Mutating a minibinder against a bacterial glyoxalase-family protein

The target is a bacterial glyoxalase/fosfomycin resistance/dioxygenase domain-containing protein, or possibly one domain of it: MDHVAVVVNNIAESTAWYVEQCGAQVLYADDTWAFLRIGQGKLALVMAYQHPPHVAVRVDETQLNALAAQHKQPIDRHRDGTKGFYLRDPNDNVLEVICYPPTETVYTGG

The starting binder has 63 residues: SMTFLDIDRAEFDEDFLEFARDLAAVMRELERTGNPYSGDPAILRAALAQVEFTVSLLEEVKQ

Modelled complex:
Amino acid sequence: MDHVAVVVNNIAESTAWYVEQCGAQVLYADDTWAFLRIGQGKLALVMAYQHPPHVAVRVDETQLNALAAQHKQPIDRHRDGTKGFYLRDPNDNVLEVICYPPTETVYTGG
Amino acid sequence: SMTFLDIDRAEFDEDFLEFARDLAAVMRELERTGNPYSGDPAILRAALAQVEFTVSLLEEVKQ
Repeated sequence: MDHVAVVVNNIAESTAWYVEQCGAQVLYADDTWAFLRIGQGKLALVMAYQHPPHVAVRVDETQLNALAAQHKQPIDRHRDGTKGFYLRDPNDNVLEVICYPPTETVYTGG
Repeated sequence: SMTFLDIDRAEFDEDFLEFARDLAAVMRELERTGNPYSGDPAILRAALAQVEFTVSLLEEVKQ
């Protein structure tokens, strides 16, 4: 697993709350989403117009390409350098398949 | 069928399940005390529902 994503109405305000109250570390942030580490997990905060709420599973590039082909989904690149695609179940729950390409994300820069 | 979780099953991260449970508990406490997250109770309720869905999904896979 990789993260859960929830909708908020103010990225900066909600980020500050998780930092102060939950000891969150900010991994990435801009005006439309933030990515937080909380203990052993990650939480994405998103504006409703950026992405739907979702749960994400992390895969390597080989698995990403195989799953995208199997589900006939294009692979999208995100602003933090991650790439992936989304699946919807019959109840509109959203699942993300996410990959962290080595040396190509904001997280691999030391 | 939860096919993409079957791919992750061999690498099931117990720590992620505990993270999701802890996050749900934080959000339930905010909802119970009337301290709306970001000032909107409907947004808090939707966020809690997403985290609770995540917990239920992972508990089903764990079986």

The site is largely made of strands bearing hydrophobic side chains, with helices alongside. On binder helix 1, F4 and I7 meet target L95 and L67. Helix 2 sets F16 against target M1, D2 and H3, and F19 against target I38, G41 and K42. The next loop reaches target V8 and Y18, and helix 3 runs past target V6, P53 and N93.

All structures and binding effects here are computed, not measured, and reflect how a structure prediction model judges the interface. Each mutant is compared with the parent, the best design so far.

Problem 1. Does the F53T mutant gain or lose affinity compared with the parent?

Solution. It loses a great deal of predicted affinity. Binder F53, on helix 3, rests against target N93, and with threonine the model cannot place the binder reliably. The short side chain probably cannot cover the surface that the ring does.

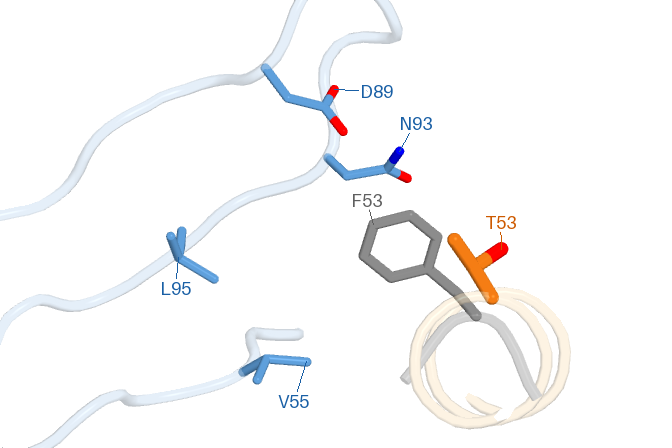
F53T near target V55, D89, N93 and L95, with the old side chain gray, the new one orange and target residues blue. In every panel, a dashed line is a polar contact in that particular model; the text goes by what most predictions agree on, which may be fewer bonds.

Problem 2. Would ordering F19N+L30F give me a better binder?

Solution. No, a far worse one is predicted. On binder helix 2, F19 lies against target I38, G41 and K42, and L30 against target W17. The mutant has no dependable pose. Losing the ring at 19 or crowding position 30 could each be responsible.

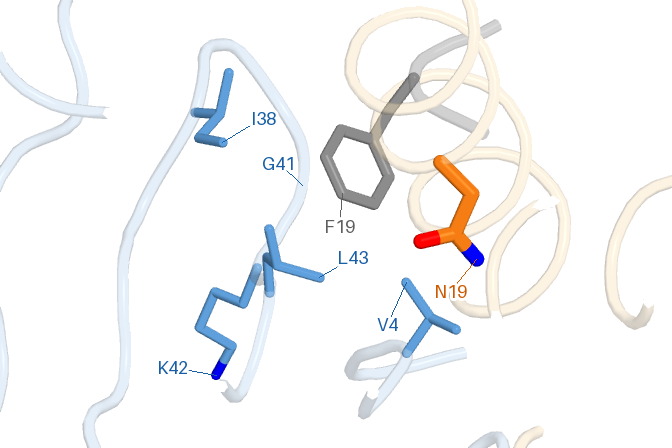
F19N, laid onto the parent's pose, with target V4, I38, G41, K42 and L43.

Problem 3. Is the binder worse than the parent after Y37F+Q50V?

Solution. No, it is predicted to bind about the same, and the parent stays. In the binder loop, Y37 touches target V8 and hydrogen-bonds to Y18, whereas F37 leans on target W17. On helix 3, V50 keeps the contacts of Q50 with target P53 and H54 but loses V6. Gains elsewhere, such as binder F4 reaching target L87 and V97, may offset the losses.

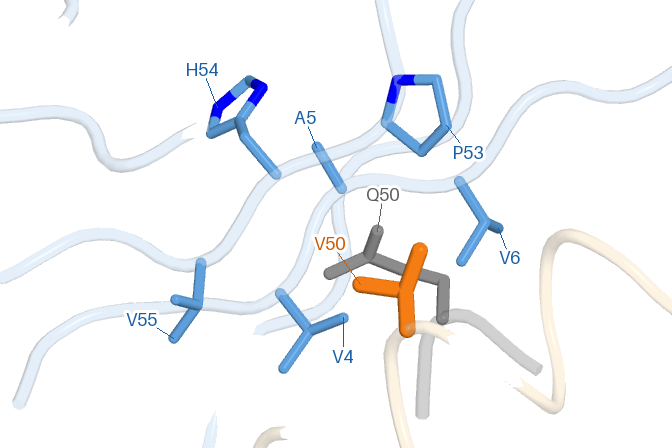
Q50V with target V4, A5, V6, P53, H54 and V55.

Problem 4. If the binder carried F16R, would its binding get stronger?

Solution. No, modelled binding weakens sharply. Binder F16 covers target M1, D2 and H3, and arginine leaves the complex uncertain. Although target D2 offers an opposite charge, a flexible cation seems a poor substitute for the flat, nonpolar ring.

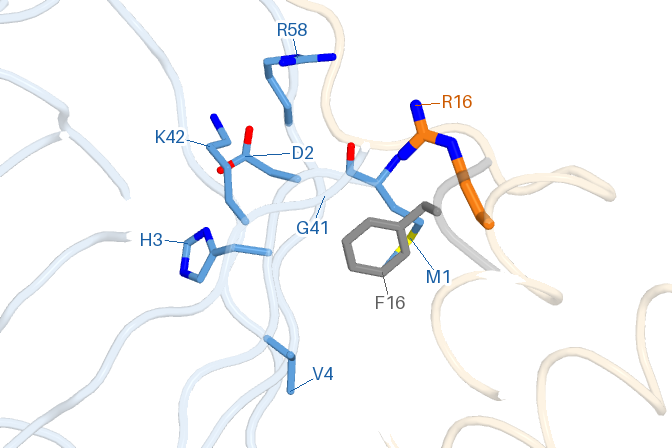
F16R, laid onto the parent's pose, with target M1, D2, H3, V4, G41, K42 and R58.

Problem 5. Should I7F+D40F go into the affinity-maturation round?

Solution. No, it seems to undermine predicted binding severely. Binder I7 contacts target L67, while D40, in the loop, only grazes target N9. No reliable pose emerges with the two phenylalanines. Either ring may be too bulky for its place, but their effects cannot be separated.

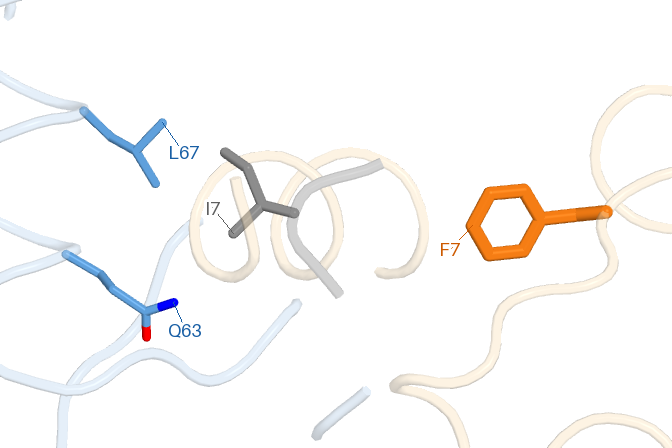
I7F, laid onto the parent's pose, with target Q63 and L67.

Problem 6. Does Q50R+L57Y raise or lower affinity?

Solution. It lowers computed affinity greatly. On binder helix 3, Q50 sits against target V6, P53 and H54, and L57 just brushes target V55. The mutant cannot be placed with confidence. Both replacements are larger, so either might push the helix off the target's strands.

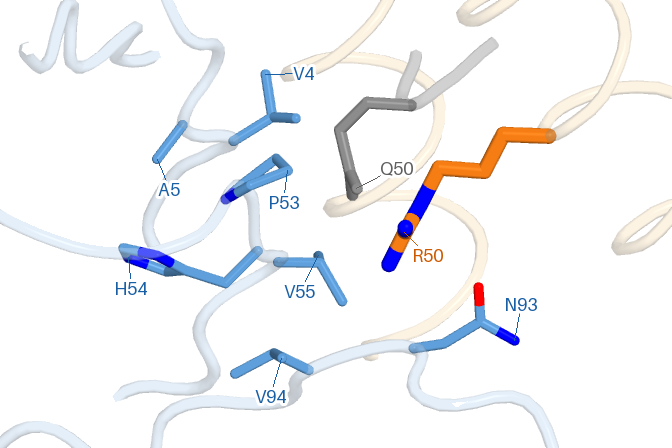
Q50R, laid onto the parent's pose, with target V4, A5, P53, H54, V55, N93 and V94.

Problem 7. Would D15Q be a better binder to order than the parent?

Solution. No, it is expected to be much worse. Binder D15, on helix 2, touches target Q40, and glutamine gives no trustworthy pose. Aspartate near the start of a helix often stabilizes it, which may matter here, but the contact alone does not explain so large a loss.

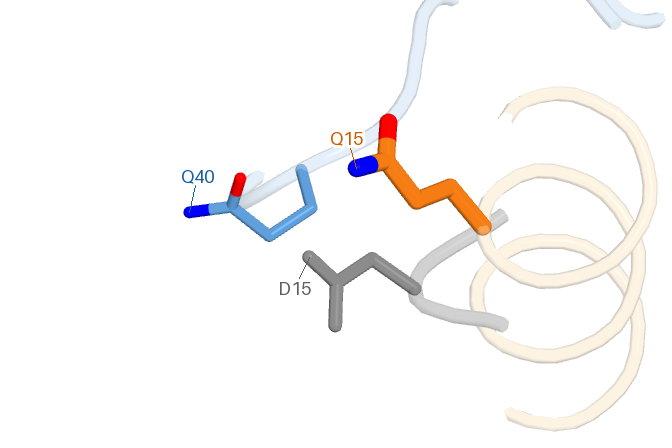
D15Q, laid onto the parent's pose, with target Q40.

Problem 8. Does F53I leave the binder worse than the parent?

Solution. Yes, it is predicted to bind far worse. The binder's ring at target N93 is gone, and the pose becomes uncertain. Isoleucine is hydrophobic too, so the ring's shape or reach appears to matter.

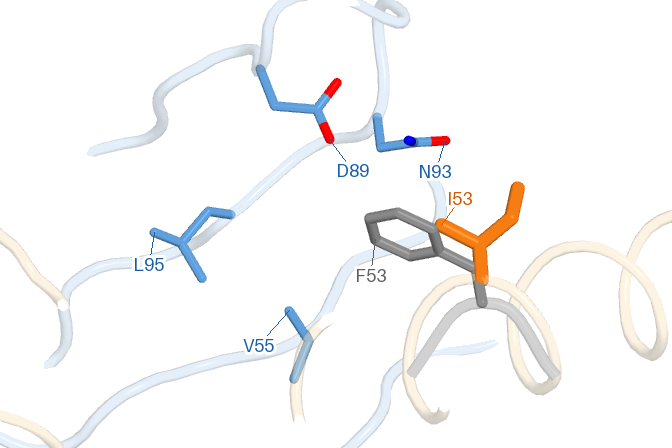
F53I with target V55, D89, N93 and L95.

Problem 9. With F53N, would binding get stronger?

Solution. No, predicted binding falls steeply. Asparagine could in principle hydrogen-bond to target N93, where binder F53 rests, but no convincing pose forms. Like threonine and isoleucine, it may simply lack the broad aromatic face.

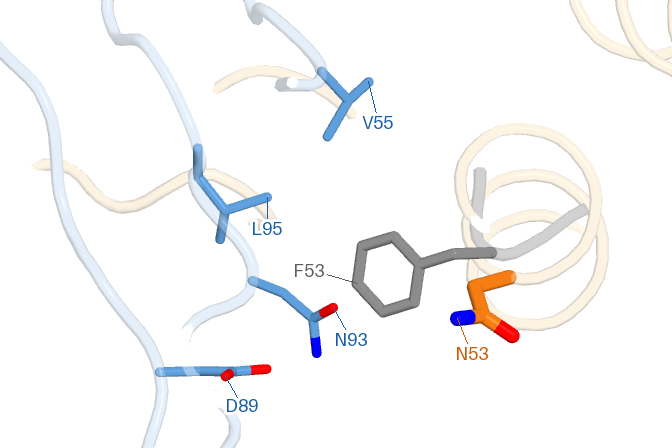
F53N, laid onto the parent's pose, with target V55, D89, N93 and L95.

Problem 10. Does I43S belong in the affinity-maturation round?

Solution. No, it appears to weaken modelled binding. Binder I43, on helix 3, nestles against target V8 and N9, and with serine the binder's placement is doubtful. A small polar side chain probably leaves that valine poorly covered.

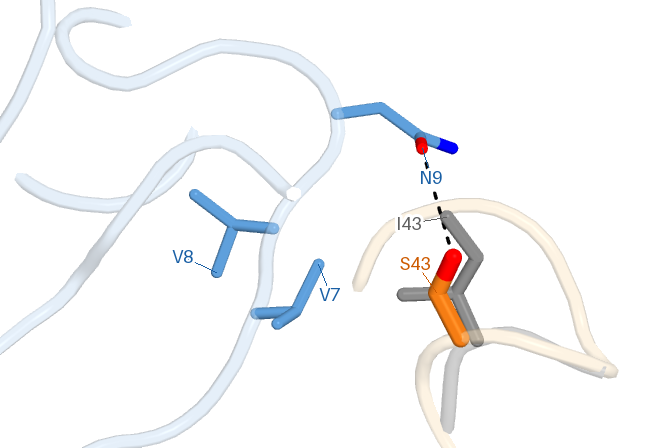
I43S with target V7, V8 and N9.

Problem 11. Does the S38P mutant gain or lose affinity?

Solution. It gains predicted affinity and becomes the parent. In the binder loop, S38 only skims target N9 and E13, whereas P38 settles against E13 and W17 on a target helix. Proline may stiffen the loop while giving the tryptophan a nonpolar partner. Binder M27 also gains contact with target Y18, and binder L30 and N35 with target Q21, although binder V26 leaves W17.

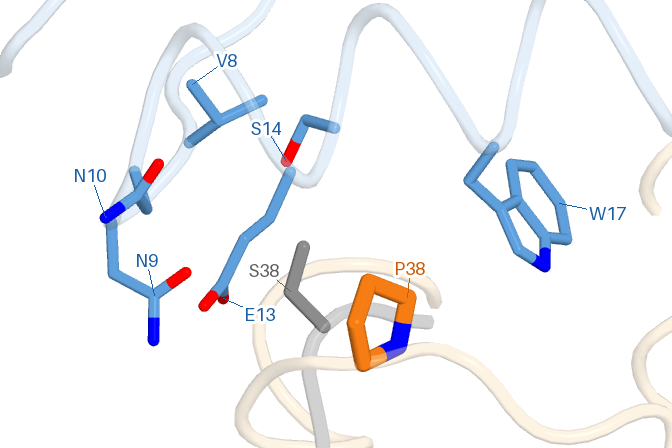
S38P with target V8, N9, N10, E13, S14 and W17.

Problem 12. Would ordering L44Y give me a better binder than I have now?

Solution. No, an equivalent one is predicted, so the parent stays. Leucine and tyrosine at this helix 3 position both touch target W17, and the ring seems to add little. Binder D13 gains contact with target M1, but hydrogen bonds from binder N35 to target Q21 and binder Y37 to target S14 disappear.

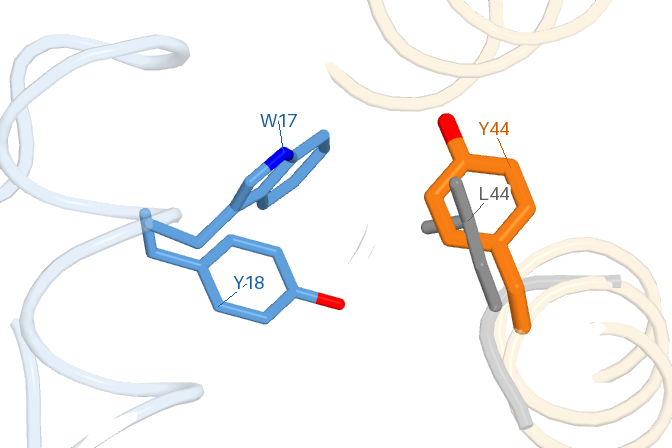
L44Y with target W17 and Y18.

Problem 13. Is the binder worse after F16V?

Solution. Yes, its computed binding is far worse. In this parent, binder F16 spans target M1 through V4 and reaches G41, while valine yields no secure pose. Together with F16R, this suggests that the position needs both size and nonpolar character.

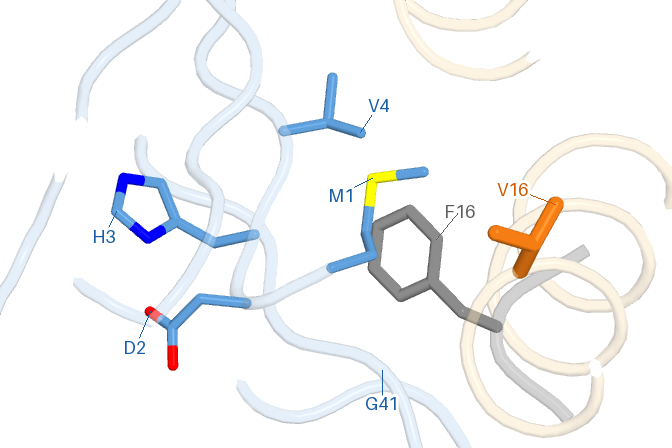
F16V with target M1, D2, H3, V4 and G41.

Problem 14. If the binder carried L23I, would it hold the target more tightly?

Solution. No, binding is expected to weaken greatly. Binder L23, on helix 2, fits against target C22, I38 and L43, and the mutant has no reliable placement. Isoleucine is the same size but branches closer to the backbone, so this hydrophobic patch probably selects for shape.

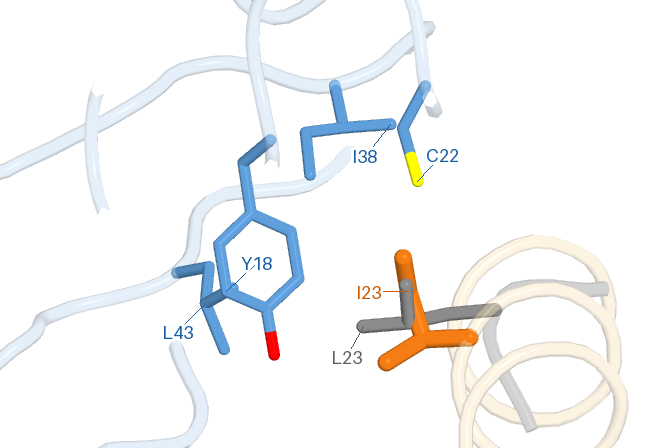
L23I with target Y18, C22, I38 and L43.

Problem 15. Should E11N go into the affinity-maturation round?

Solution. Yes, it seems to boost predicted binding, and it joins S38P in the parent. On binder helix 1, E11 hardly reaches target M1 and R58. N11 contacts target V57 and forms a backbone-to-backbone hydrogen bond with M1. The shorter, neutral side chain may let the main chains approach. Binder F4 also gains target R88, and binder I7 gains target L67.

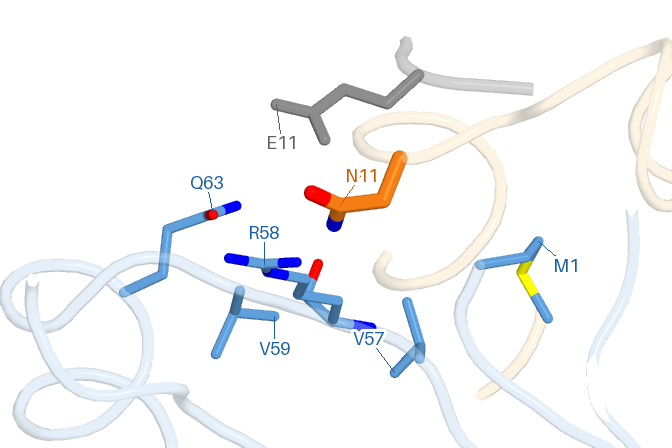
E11N with target M1, V57, R58, V59 and Q63.

Problem 16. Is affinity gained or lost with I7W?

Solution. Predicted affinity is lost, so I7 stays. Binder I7 contacts target V57, L67 and L95. Tryptophan keeps these and adds target L87 and V97, but binder F4 loses L87. The large ring may displace its neighbor, so extra contacts need not mean a better fit.

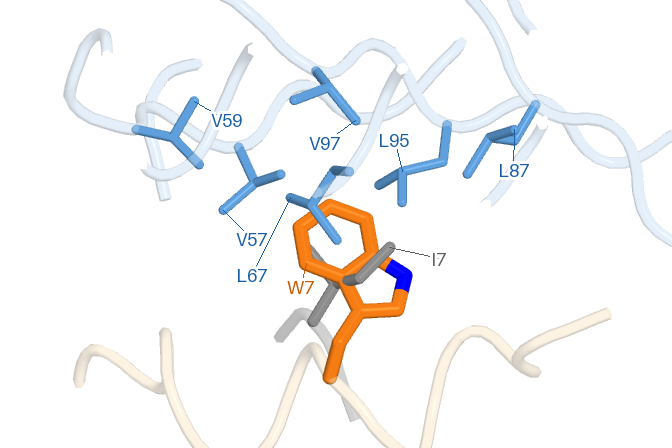
I7W with target V57, V59, L67, L87, L95 and V97.

Problem 17. Would ordering D8I+N35R give me a better binder?

Solution. Yes, a far better one is predicted, and both mutations are kept. On binder helix 1, D8 touches target M1, whereas I8 lies against target L95, a natural hydrophobic partner. Loop position 35 has no lasting target contact before or after. Binder M2 also gains contact with target L67 and a backbone hydrogen bond to H71, and binder D40 a backbone hydrogen bond to target N9. The contacts offer a rationale for D8I, but neither mutation is tested alone, so the credit goes to the pair.

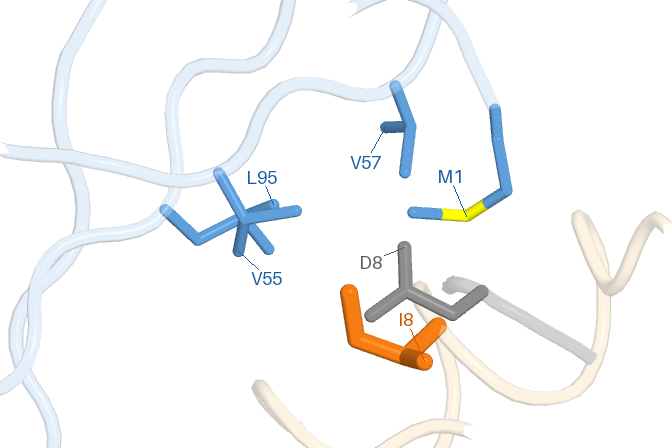
D8I with target M1, V55, V57 and L95.

The best design carries D8I+E11N+N35R+S38P and has a confidently modelled interface, with predicted binding far better than at the start: SMTFLDIIRANFDEDFLEFARDLAAVMRELERTGRPYPGDPAILRAALAQVEFTVSLLEEVKQ

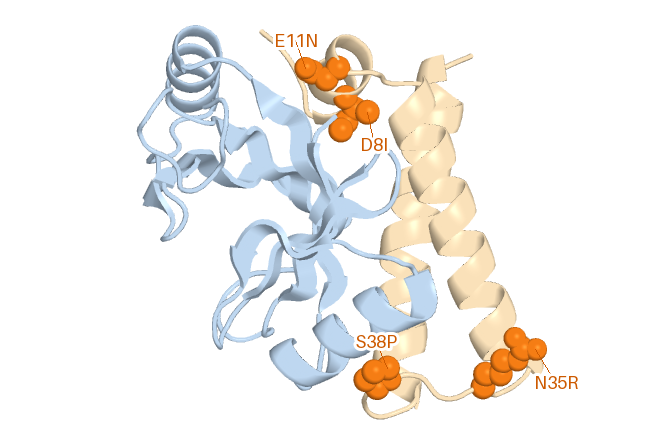
The final complex, with the target pale blue, the binder pale orange and side chains that differ from the start as orange spheres.

The predictions favor a binder that keeps phenylalanine at 16, over the target's first residues, and at 53, beside target N93. They favor leucine at 23 against target L43, isoleucine at 43 against target V8, and aspartate at 15 by target Q40. Binder F19 probably matters too, though it is changed only in a pair.

Around target V57 and L95, the preferred helix 1 offers hydrophobic F4, I7 and I8 plus a short, neutral N11, with the caveats that F4 is never varied and I8 is tested only with R35. Beside target W17, the predictions favor proline at binder position 38 and tolerate leucine or tyrosine at 44. They argue against nonaromatic replacements at 16 and 53, branching near the backbone at 23, a small polar residue at 43 and a bulky ring at 7.